# Mutating a nanobody against YsnE

The target was the putative N-acetyltransferase YsnE from Alphaproteobacteria.

Target sequence: MIEIAQESPLTDDGRALLAGSDAALRAVYSADECFTLDPEELVDDKITFLVAREGGAALGCVALVNCGDYGEVKRLFVTPEARGKQLAQHLMDTLESRAIALGHTSVKLETGDKLVPAVALYKRLGYSVCGPFGDYPEHPASLFMTKPLVPAVVA

Starting nanobody, numbered sequentially along the chain: AVQLQASGGGFVQPGGSLRLSCAASGFTSVGYVDGWFRQAPGKEREFVSAIVSSGGKTYYADSVKGRFTISRDNSKNTVYLQMNSLRAEDTATYYCARASLGIGMSVSNERNYAVWGQGTQVTVSS

Predicted complex (target, then binder):
């Protein structure tokens, strides 16, 4: 059974997941092209850090940043041994439900142009390409995506 | 939108110190970076230092490492650059800037910064 819950990124498991995410990025981008939030930077009252577990094992993570009108996705990662379990979809479904509960009308993300499997996943989950948002600059290495949120049942 | 205002420049002798300030007002997100860049007359603007919004991670150009210290006080929305052991080559207009950096974006590339403050002049002369 897959369980997804909010956890501190500062635990041993949180740090290990984020280190795994960093390693995956460095396989594709050089060191000076890899800006990511460290575990300490993910401790913020605007940030919800979600961890997916199976039998106590931490298998994936994602962060939701409260940006007011929209939520931003950061640090989505699933361990290689958890592939084929649809964990990324489950993490994103949970994140989107949390975003709806916070009153967000959309969820947005920035991803690197060389992260082809991630882009394909977001498209399958209903995200569409958009322009830069917030304070993000236009940049050839960046792909920006957005998904409008549909509130739960309207009575 | 965020606005940045740099201050604290001036004249100083070689070996002296100055402290620059960059005050931010307006929108405050998480996961941004504040950077310092400088431009000497006739030269291209170059990276000096950067600090993440939490204050836990800092970056320095090799030319200033060990002499400059970047810090922030989030209660005042202000970033500081403490410049020690100043040299003539540190003479420049100094600019602060803010970016929301994504994957594939370097903290040292000025093109990644969307918001810029006005410059403050630092002159190191005997």
């Amino acid at each position: 059974m897959i369980e997804i819950a909010q956890e501190s990124p500062l635990t041993d498991d949180g740090r290990a997941l984020l280190a795994g995410s960093d390693a995956a990025l460095r396989a594709v981008y050089s060191a000076d092209e890899c800006f990511t939030l460290d575990p300490e930077e993910l401790v913020d009252d605007k940030i919800t850090f979600l961890v997916a577990r199976e039998g106590g094992a931490a298998l994936g993570c994602v962060a939701l940043v409260n940006c007011g009108d929209y939520g931003e996705v950061k640090r989505l990662f699933v361990t290689p041994e958890a592939r084929g379990k649809q964990l990324a979809q489950h993490l994103m479904d949970t994140l989107e439900s949390r975003a709806i509960a916070l009153g967000h009308t959309s969820v947005k993300l920035e991803t690197g142009d060389k992260l082809v499997p991630a882009v394909a996943l977001y498209k399958r989950l209903g995200y569409s390409v958009c322009g830069p948002f917030g304070d993000y600059p236009e940049h050839p290495a960046s792909l920006f995506m957005t998904k409008p949120l549909v509130p739960a049942v309207v009575a | 939108a965020v606005q940045l205002q740099a201050s604290g420049g001036g004249f100083v002798q070689p070996g002296g110190s100055l402290r620059l300030s960059c005050a931010a007002s307006g929108f405050t997100s998480v996961g941004y970076v504040d950077g310092w860049f400088r431009q000497a007359p006739g030269k291209e603007r170059e990276f000096v230092s950067a600090i993440v919004s939490s204050g836990g991670k800092t970056y320095y150009a090799d030319s200033v490492k060990g002499r400059f210290t970047i810090s922030r006080d989030n209660s005042k929305n202000t970033v500081y650059l403490q410049m020690n052991s100043l040299r003539a080559e540190d003479t420049a207009t100094y600019y602060c800037a803010r970016a929301s950096l994504g994957i594939g974006m370097s903290v040292s590339n000025e093109r990644n910064y969307a918001v810029w403050g006005q410059g403050t002049q630092v002159t190191v002369s005997s």

All structures and binding outcomes here were predicted computationally, and none was measured in an experiment.

## Round 1: V52I/S54K/K57E

The V52I/S54K/K57E variant's predicted affinity was lower than that of the starting design, which remained the current lead. In the binder's CDR2, Val52 had rested against the target's Phe35 and Glu41, Ser54 against Glu41, and Lys57 had formed a salt bridge with Asp38. Putting a glutamate near that aspartate may have caused repulsion, but the variant could not be placed reliably on the target, and no single mutation could be blamed.

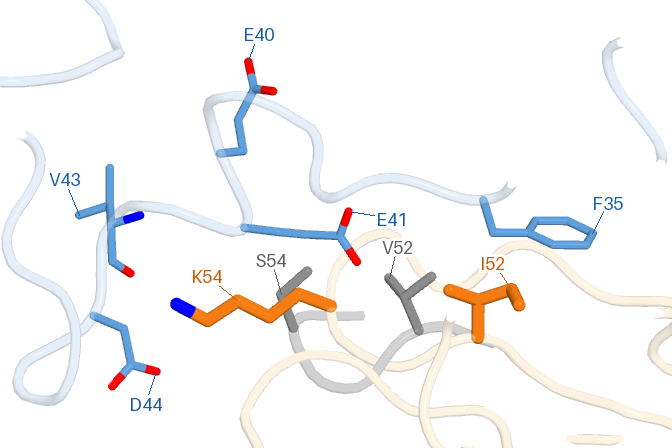
S54K and V52I near the target's Phe35 and Glu41, with old side chains in gray, new ones in orange and target residues in blue. Each close-up shows one of several predicted models, with close polar atoms joined by dashes; the discussion ignores those that don't recur across predictions.

## Round 2: I103V

Think of I103V as a neutral mutation for predicted binding. In CDR3, Ile103 had touched the target's Leu25, Tyr29 and Gly112. The shorter valine lost Gly112 but kept the others, along with a backbone hydrogen bond to the target's Glu110, which may explain why it was tolerated. The current lead kept isoleucine.

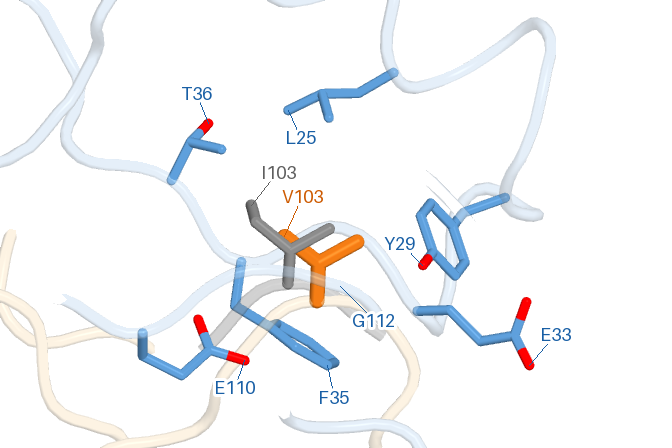
I103V among the target's Leu25, Tyr29, Glu110 and Gly112.

## Round 3: S29I/M105V/S106N

The S29I/M105V/S106N mutations reduced modelled affinity and were dropped. Beforehand, Met105 in CDR3 had leaned on the target's Pro137 and His139, while the binder's Ser29 (CDR1) and Ser106 (CDR3) only grazed the target's Cys67 and Asp32, respectively. No trustworthy structure of the new complex emerged, so the cause stayed open.

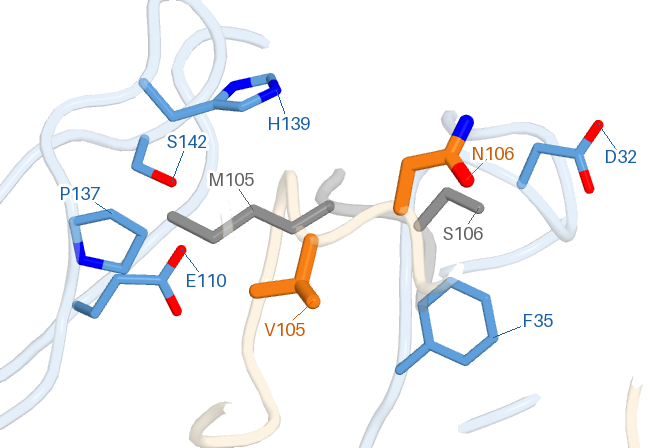
M105V and S106N near the target's Asp32, Pro137 and His139.

## Round 4: G102P/S106T/N112D

Against the target, G102P/S106T/N112D was predicted to perform better than the current lead, and all three CDR3 mutations were carried forward. Where Gly102 had made only glancing contact, Pro102 nestled against the target's Glu110, Tyr136 and Pro137. Thr106 had no lasting contact, and Asp112 skimmed the target's Pro137 and His139 without Asn112's hydrogen bond to that histidine.

Elsewhere, CDR1 gained contacts with the target's Leu37, Lys46 and Glu72, while the binder's Lys57 lost its salt bridge. Proline adds packing surface and restricts a loop's motion, so it plausibly helped, though it was not tested alone.

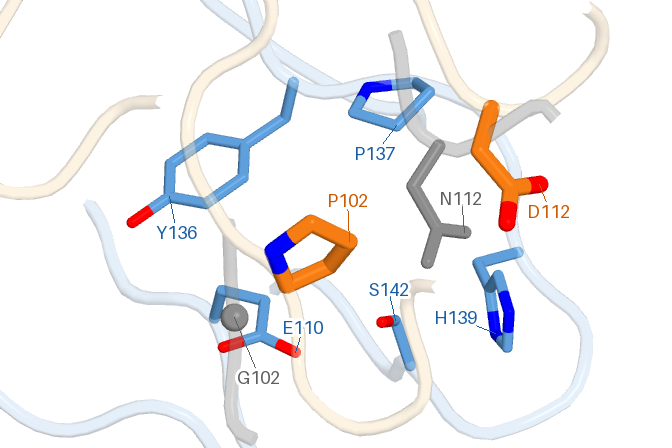
G102P and N112D beside the target's Glu110, Tyr136, Pro137 and His139.

## Round 5: V115R

Versus the current lead, V115R was predicted to bind better, and it was kept. Val115, at the end of CDR3, had simply rested on the target's Asp135. Arginine preserved that contact, formed a salt bridge with the aspartate and hydrogen-bonded to the backbone of neighboring Gly134. A long, positive side chain probably suited this acidic spot because it offered interactions that valine cannot make.

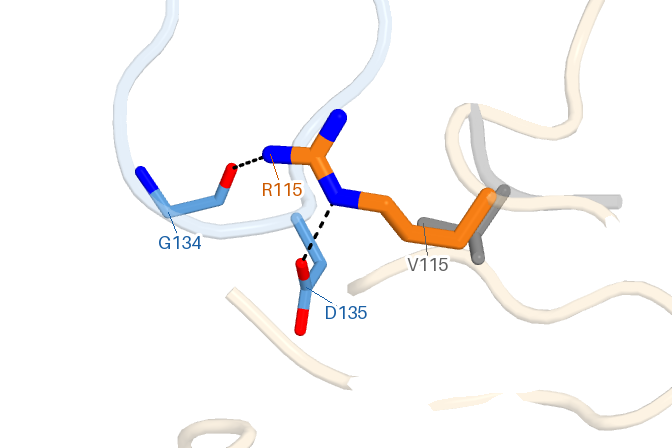
V115R beside the target's Gly134 and Asp135.

## Round 6: M105Y

With M105Y present, the binder's hold was expected to loosen, so methionine stayed. By now, Met105 in CDR3 only brushed the target's Asp32, Phe35 and His139. Tyrosine settled against Phe35 alone. Its rigid ring may have fitted less comfortably than a flexible chain, but the contacts gave no clear explanation.

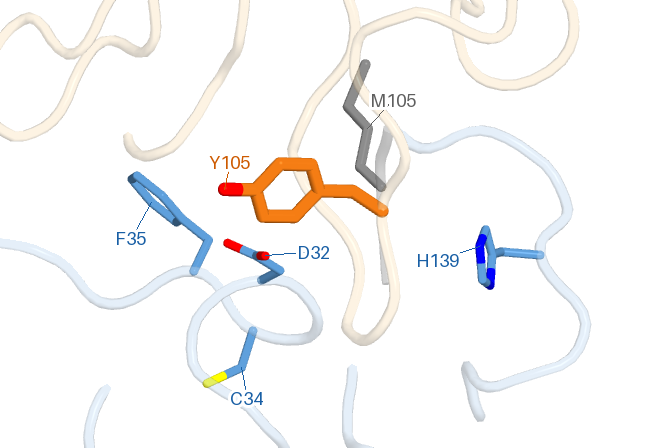
M105Y near the target's Asp32, Phe35 and His139.

## Round 7: A99S

The A99S variant's computed affinity appeared higher, making it the current lead. Ala99 in CDR3 had sat against the target's Pro137, whereas the more polar serine only lightly touched Pro137 and Asp135. The binder's Ser29 also lost its hydrogen bond to the target's Glu72. These changes did not account for the gain.

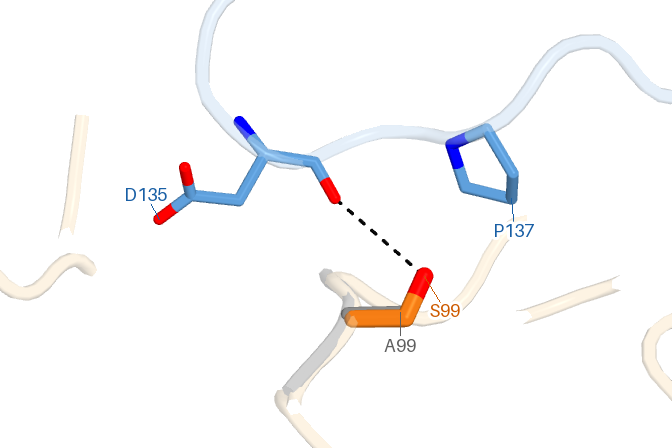
A99S beside the target's Asp135 and Pro137.

## Round 8: V52S

V52S amounted to a downgrade in predicted binding and was discarded. Val52 in CDR2 had grazed the target's Phe35, and serine made no persistent contact. The binder's Lys57 regained its salt bridge to the target's Asp38 and its Tyr59 met Phe35, but its Val30 lost the target's Leu37. Valine may have helped position the surrounding residues despite its own faint contact.

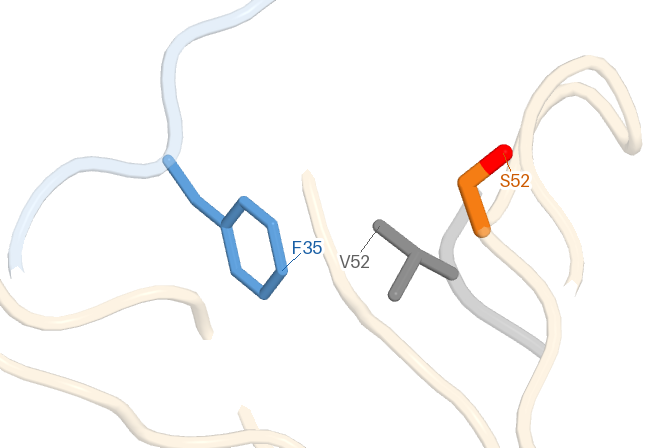
V52S near the target's Phe35.

## Round 9: G31E/V33I/V52S

Together, G31E/V33I/V52S lowered predicted affinity, leaving the current lead unchanged. Each new side chain nevertheless found a partner. In CDR1, Glu31 formed salt bridges with the target's Lys74 and Arg75, where glycine had only skimmed Leu37, and Ile33 reached the target's Phe35, which valine no longer did. In CDR2, Ser52 hydrogen-bonded to the target's Glu41.

Meanwhile, the binder's Val2 lost a backbone hydrogen bond to the target's Asp135, and its Phe27 and Val30 left the target's Cys67 and Leu37. The new interactions may have come at the expense of the existing fit.

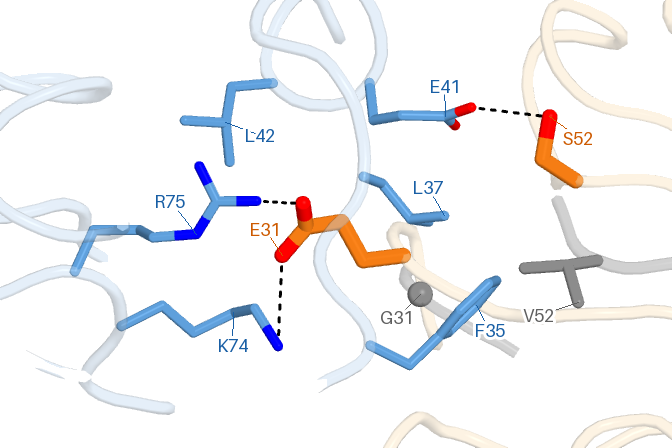
G31E and V52S among the target's Leu37, Glu41, Lys74 and Arg75.

## Round 10: G31E

On its own, G31E performed worse than the current lead in the prediction and was not kept. Glutamate turned glycine's light touch on the target's Leu37 into fuller contact and formed a salt bridge with its Lys74. However, the binder's Ser54 and Ala114 lost their packing against the target's Glu41 and Asp135. Glycine's small size or backbone freedom may have mattered more to CDR1 than a charge pair.

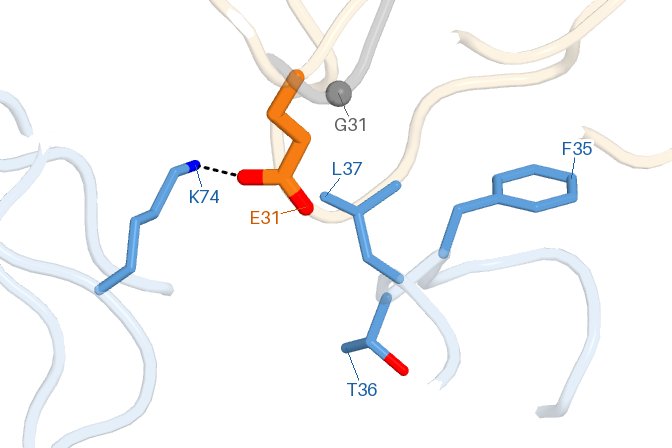
G31E beside the target's Leu37 and Lys74.

## Round 11: Y59L

Compared with the current lead, Y59L was modelled to bind worse, so tyrosine remained. At this CDR2 position, leucine pressed against the target's Phe35, which tyrosine had only brushed. The binder's Thr28 gained a hydrogen bond to the target's Asp135, but its Val30 lost the target's Leu37. That shift in CDR1 may have offset any local benefit.

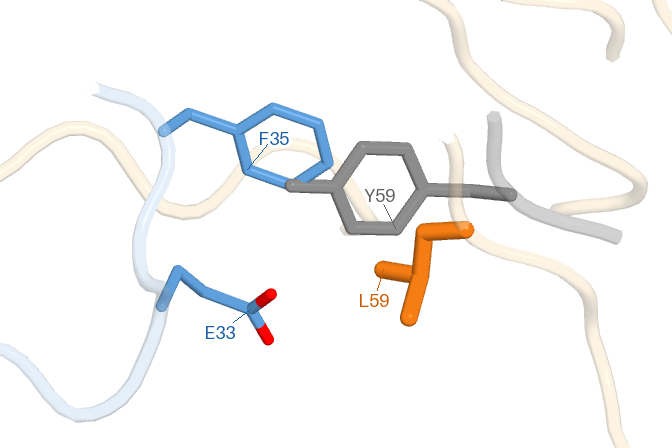
Y59L near the target's Glu33 and Phe35.

## Round 12: G55N/D112A/R115I

With G55N/D112A/R115I in place, the binder's predicted hold loosened sharply, and the set was rejected. Asn55 in CDR2 stayed at the fringe of the target's Asp38 and Glu41, as glycine had. In CDR3, Ala112 lost a faint contact with the target's His139, while Ile115 still touched the target's Asp135 but lacked arginine's salt bridge and hydrogen bond.

The binder's Val2 and Pro102 also lost interactions with the target's Asp135 and Tyr136. A weaker grip on that loop was a likely contributor, though each mutation's share was unclear.

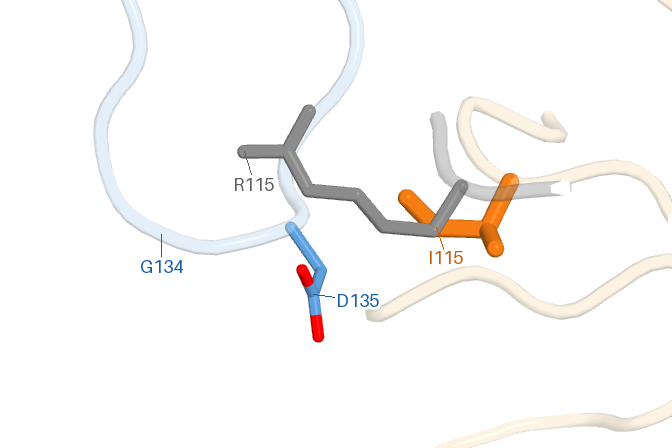
R115I beside the target's Gly134 and Asp135.

## Round 13: D112Y

The D112Y variant's affinity seemed lower in the prediction than the current lead's, and aspartate stayed. Asp112 in CDR3 had hovered at the edge of the target's Pro137 and His139, whereas tyrosine lay against His139 and Pro140. Backbone hydrogen bonds from the binder's Val2 and Ile103 to the target's Asp135 and Ser142 disappeared. Added bulk, lost charge or both could have been responsible.

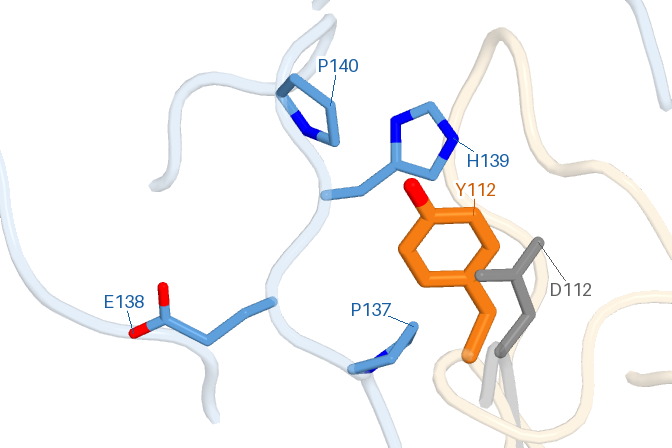
D112Y near the target's Pro137, His139 and Pro140.

## Round 14: R115V

Think of the R115V reversion as a downgrade to modelled binding. Valine still contacted the target's Asp135, but the salt bridge and the hydrogen bond to its Gly134 vanished, as did the bond from the binder's Val2 to Asp135. This mirrored round 5 and supported the idea that arginine's polar interactions mattered. Arg115 was retained.

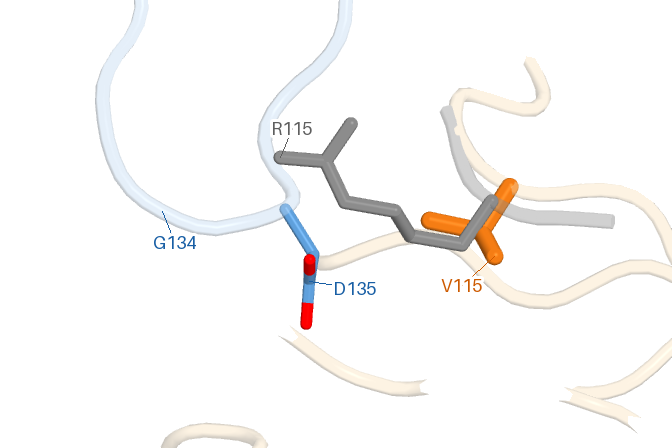
R115V beside the target's Gly134 and Asp135.

## Round 15: S54H

The S54H mutation was neutral for predicted affinity and was not adopted. Ser54 in CDR2 had touched the target's Glu41 and made a backbone hydrogen bond to it. Histidine kept the contact, lost the bond and reached the target's Leu37, apparently a roughly even trade.

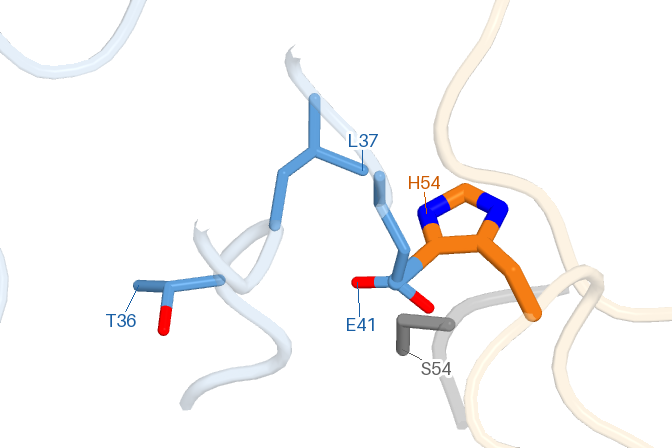
S54H near the target's Leu37 and Glu41.

## Round 16: D112N

Against the target, D112N was computed to perform worse than the current lead, which kept Asp112. Both side chains only grazed the target's Pro137 and His139, so contacts did not explain the difference. Because they are similar in size, the result suggested that negative charge helped at this CDR3 position, consistent with the alanine and tyrosine variants.

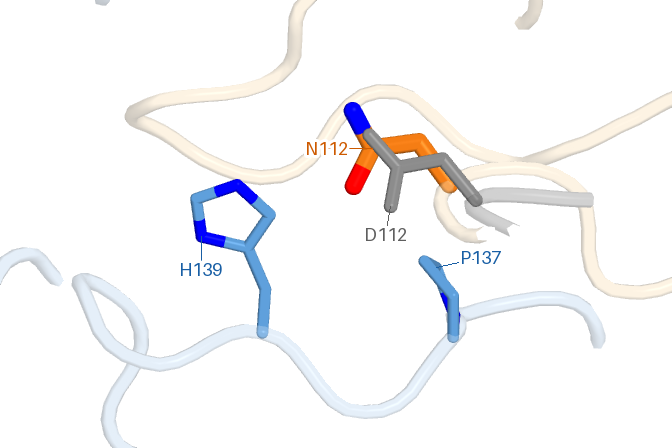
D112N beside the target's Pro137 and His139.

## Round 17: Y59I

Versus the current lead, Y59I was predicted to bind worse and was set aside. Isoleucine lost tyrosine's slight contact with the target's Phe35. Since leucine had increased that contact and also fared worse, Phe35 packing could not explain both results. Tyrosine may instead have supported the shape of CDR2.

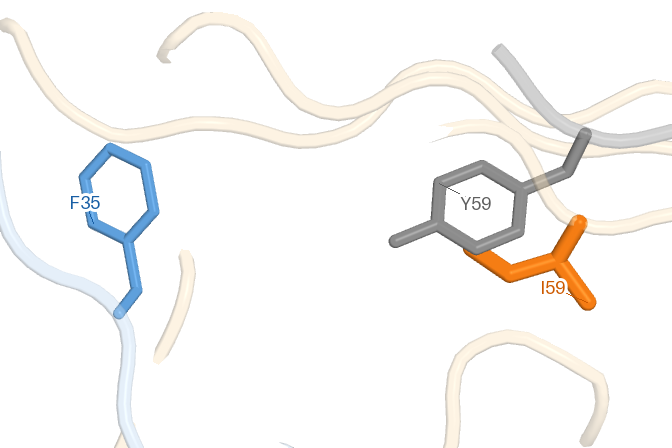
Y59I near the target's Phe35.

## The final design: A99S/G102P/S106T/N112D/V115R

The best design was the one from round 7. Its predicted binding was far better than the starting nanobody's, with moderate confidence in the modelled interface.

Final sequence: AVQLQASGGGFVQPGGSLRLSCAASGFTSVGYVDGWFRQAPGKEREFVSAIVSSGGKTYYADSVKGRFTISRDNSKNTVYLQMNSLRAEDTATYYCARSSLPIGMTVSNERDYARWGQGTQVTVSS

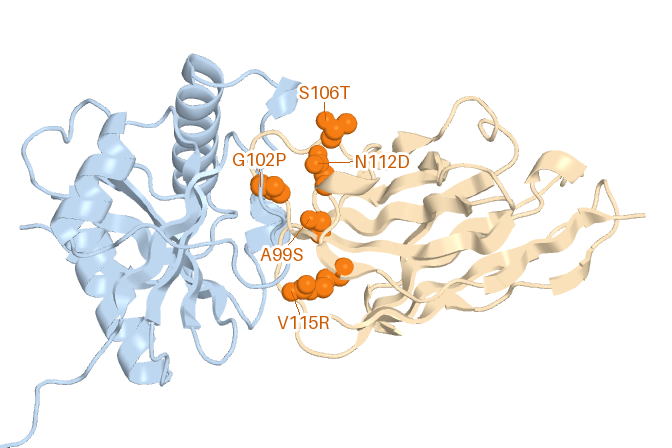
The final complex, with the target in pale blue, the binder in pale orange and side chains that differ from the start as orange spheres.

## What this target wants from a binder

The predictions favored a CDR3 that gripped the target's loop from Gly134 to His139. The clearest preference was arginine at binder position 115, paired with the target's Asp135, which also received backbone hydrogen bonds from the binder's Val2 and Ser100. The binder's Pro102 and Ala114 lay along the same loop. Serine at 99 and aspartate at 112 were favored despite little direct contact.

Nonpolar side chains carried much of the rest. The binder's Leu101 and Val107 met the target's Phe35, and its Val30 sat against the target's Leu37, Ile47 and Val65. Binder position 103 accepted isoleucine or valine beside the target's Tyr29, with its backbone bonded to Glu110, and position 54 accepted serine or histidine beside the target's Glu41.

Within the binder, the predictions disfavored glutamate at 31, serine at 52, leucine or isoleucine at 59, tyrosine at 105, and removing the charge at 112 or 115. Several of those changes added contacts locally while others vanished elsewhere, so a new salt bridge or closer packing was not enough to improve predicted binding.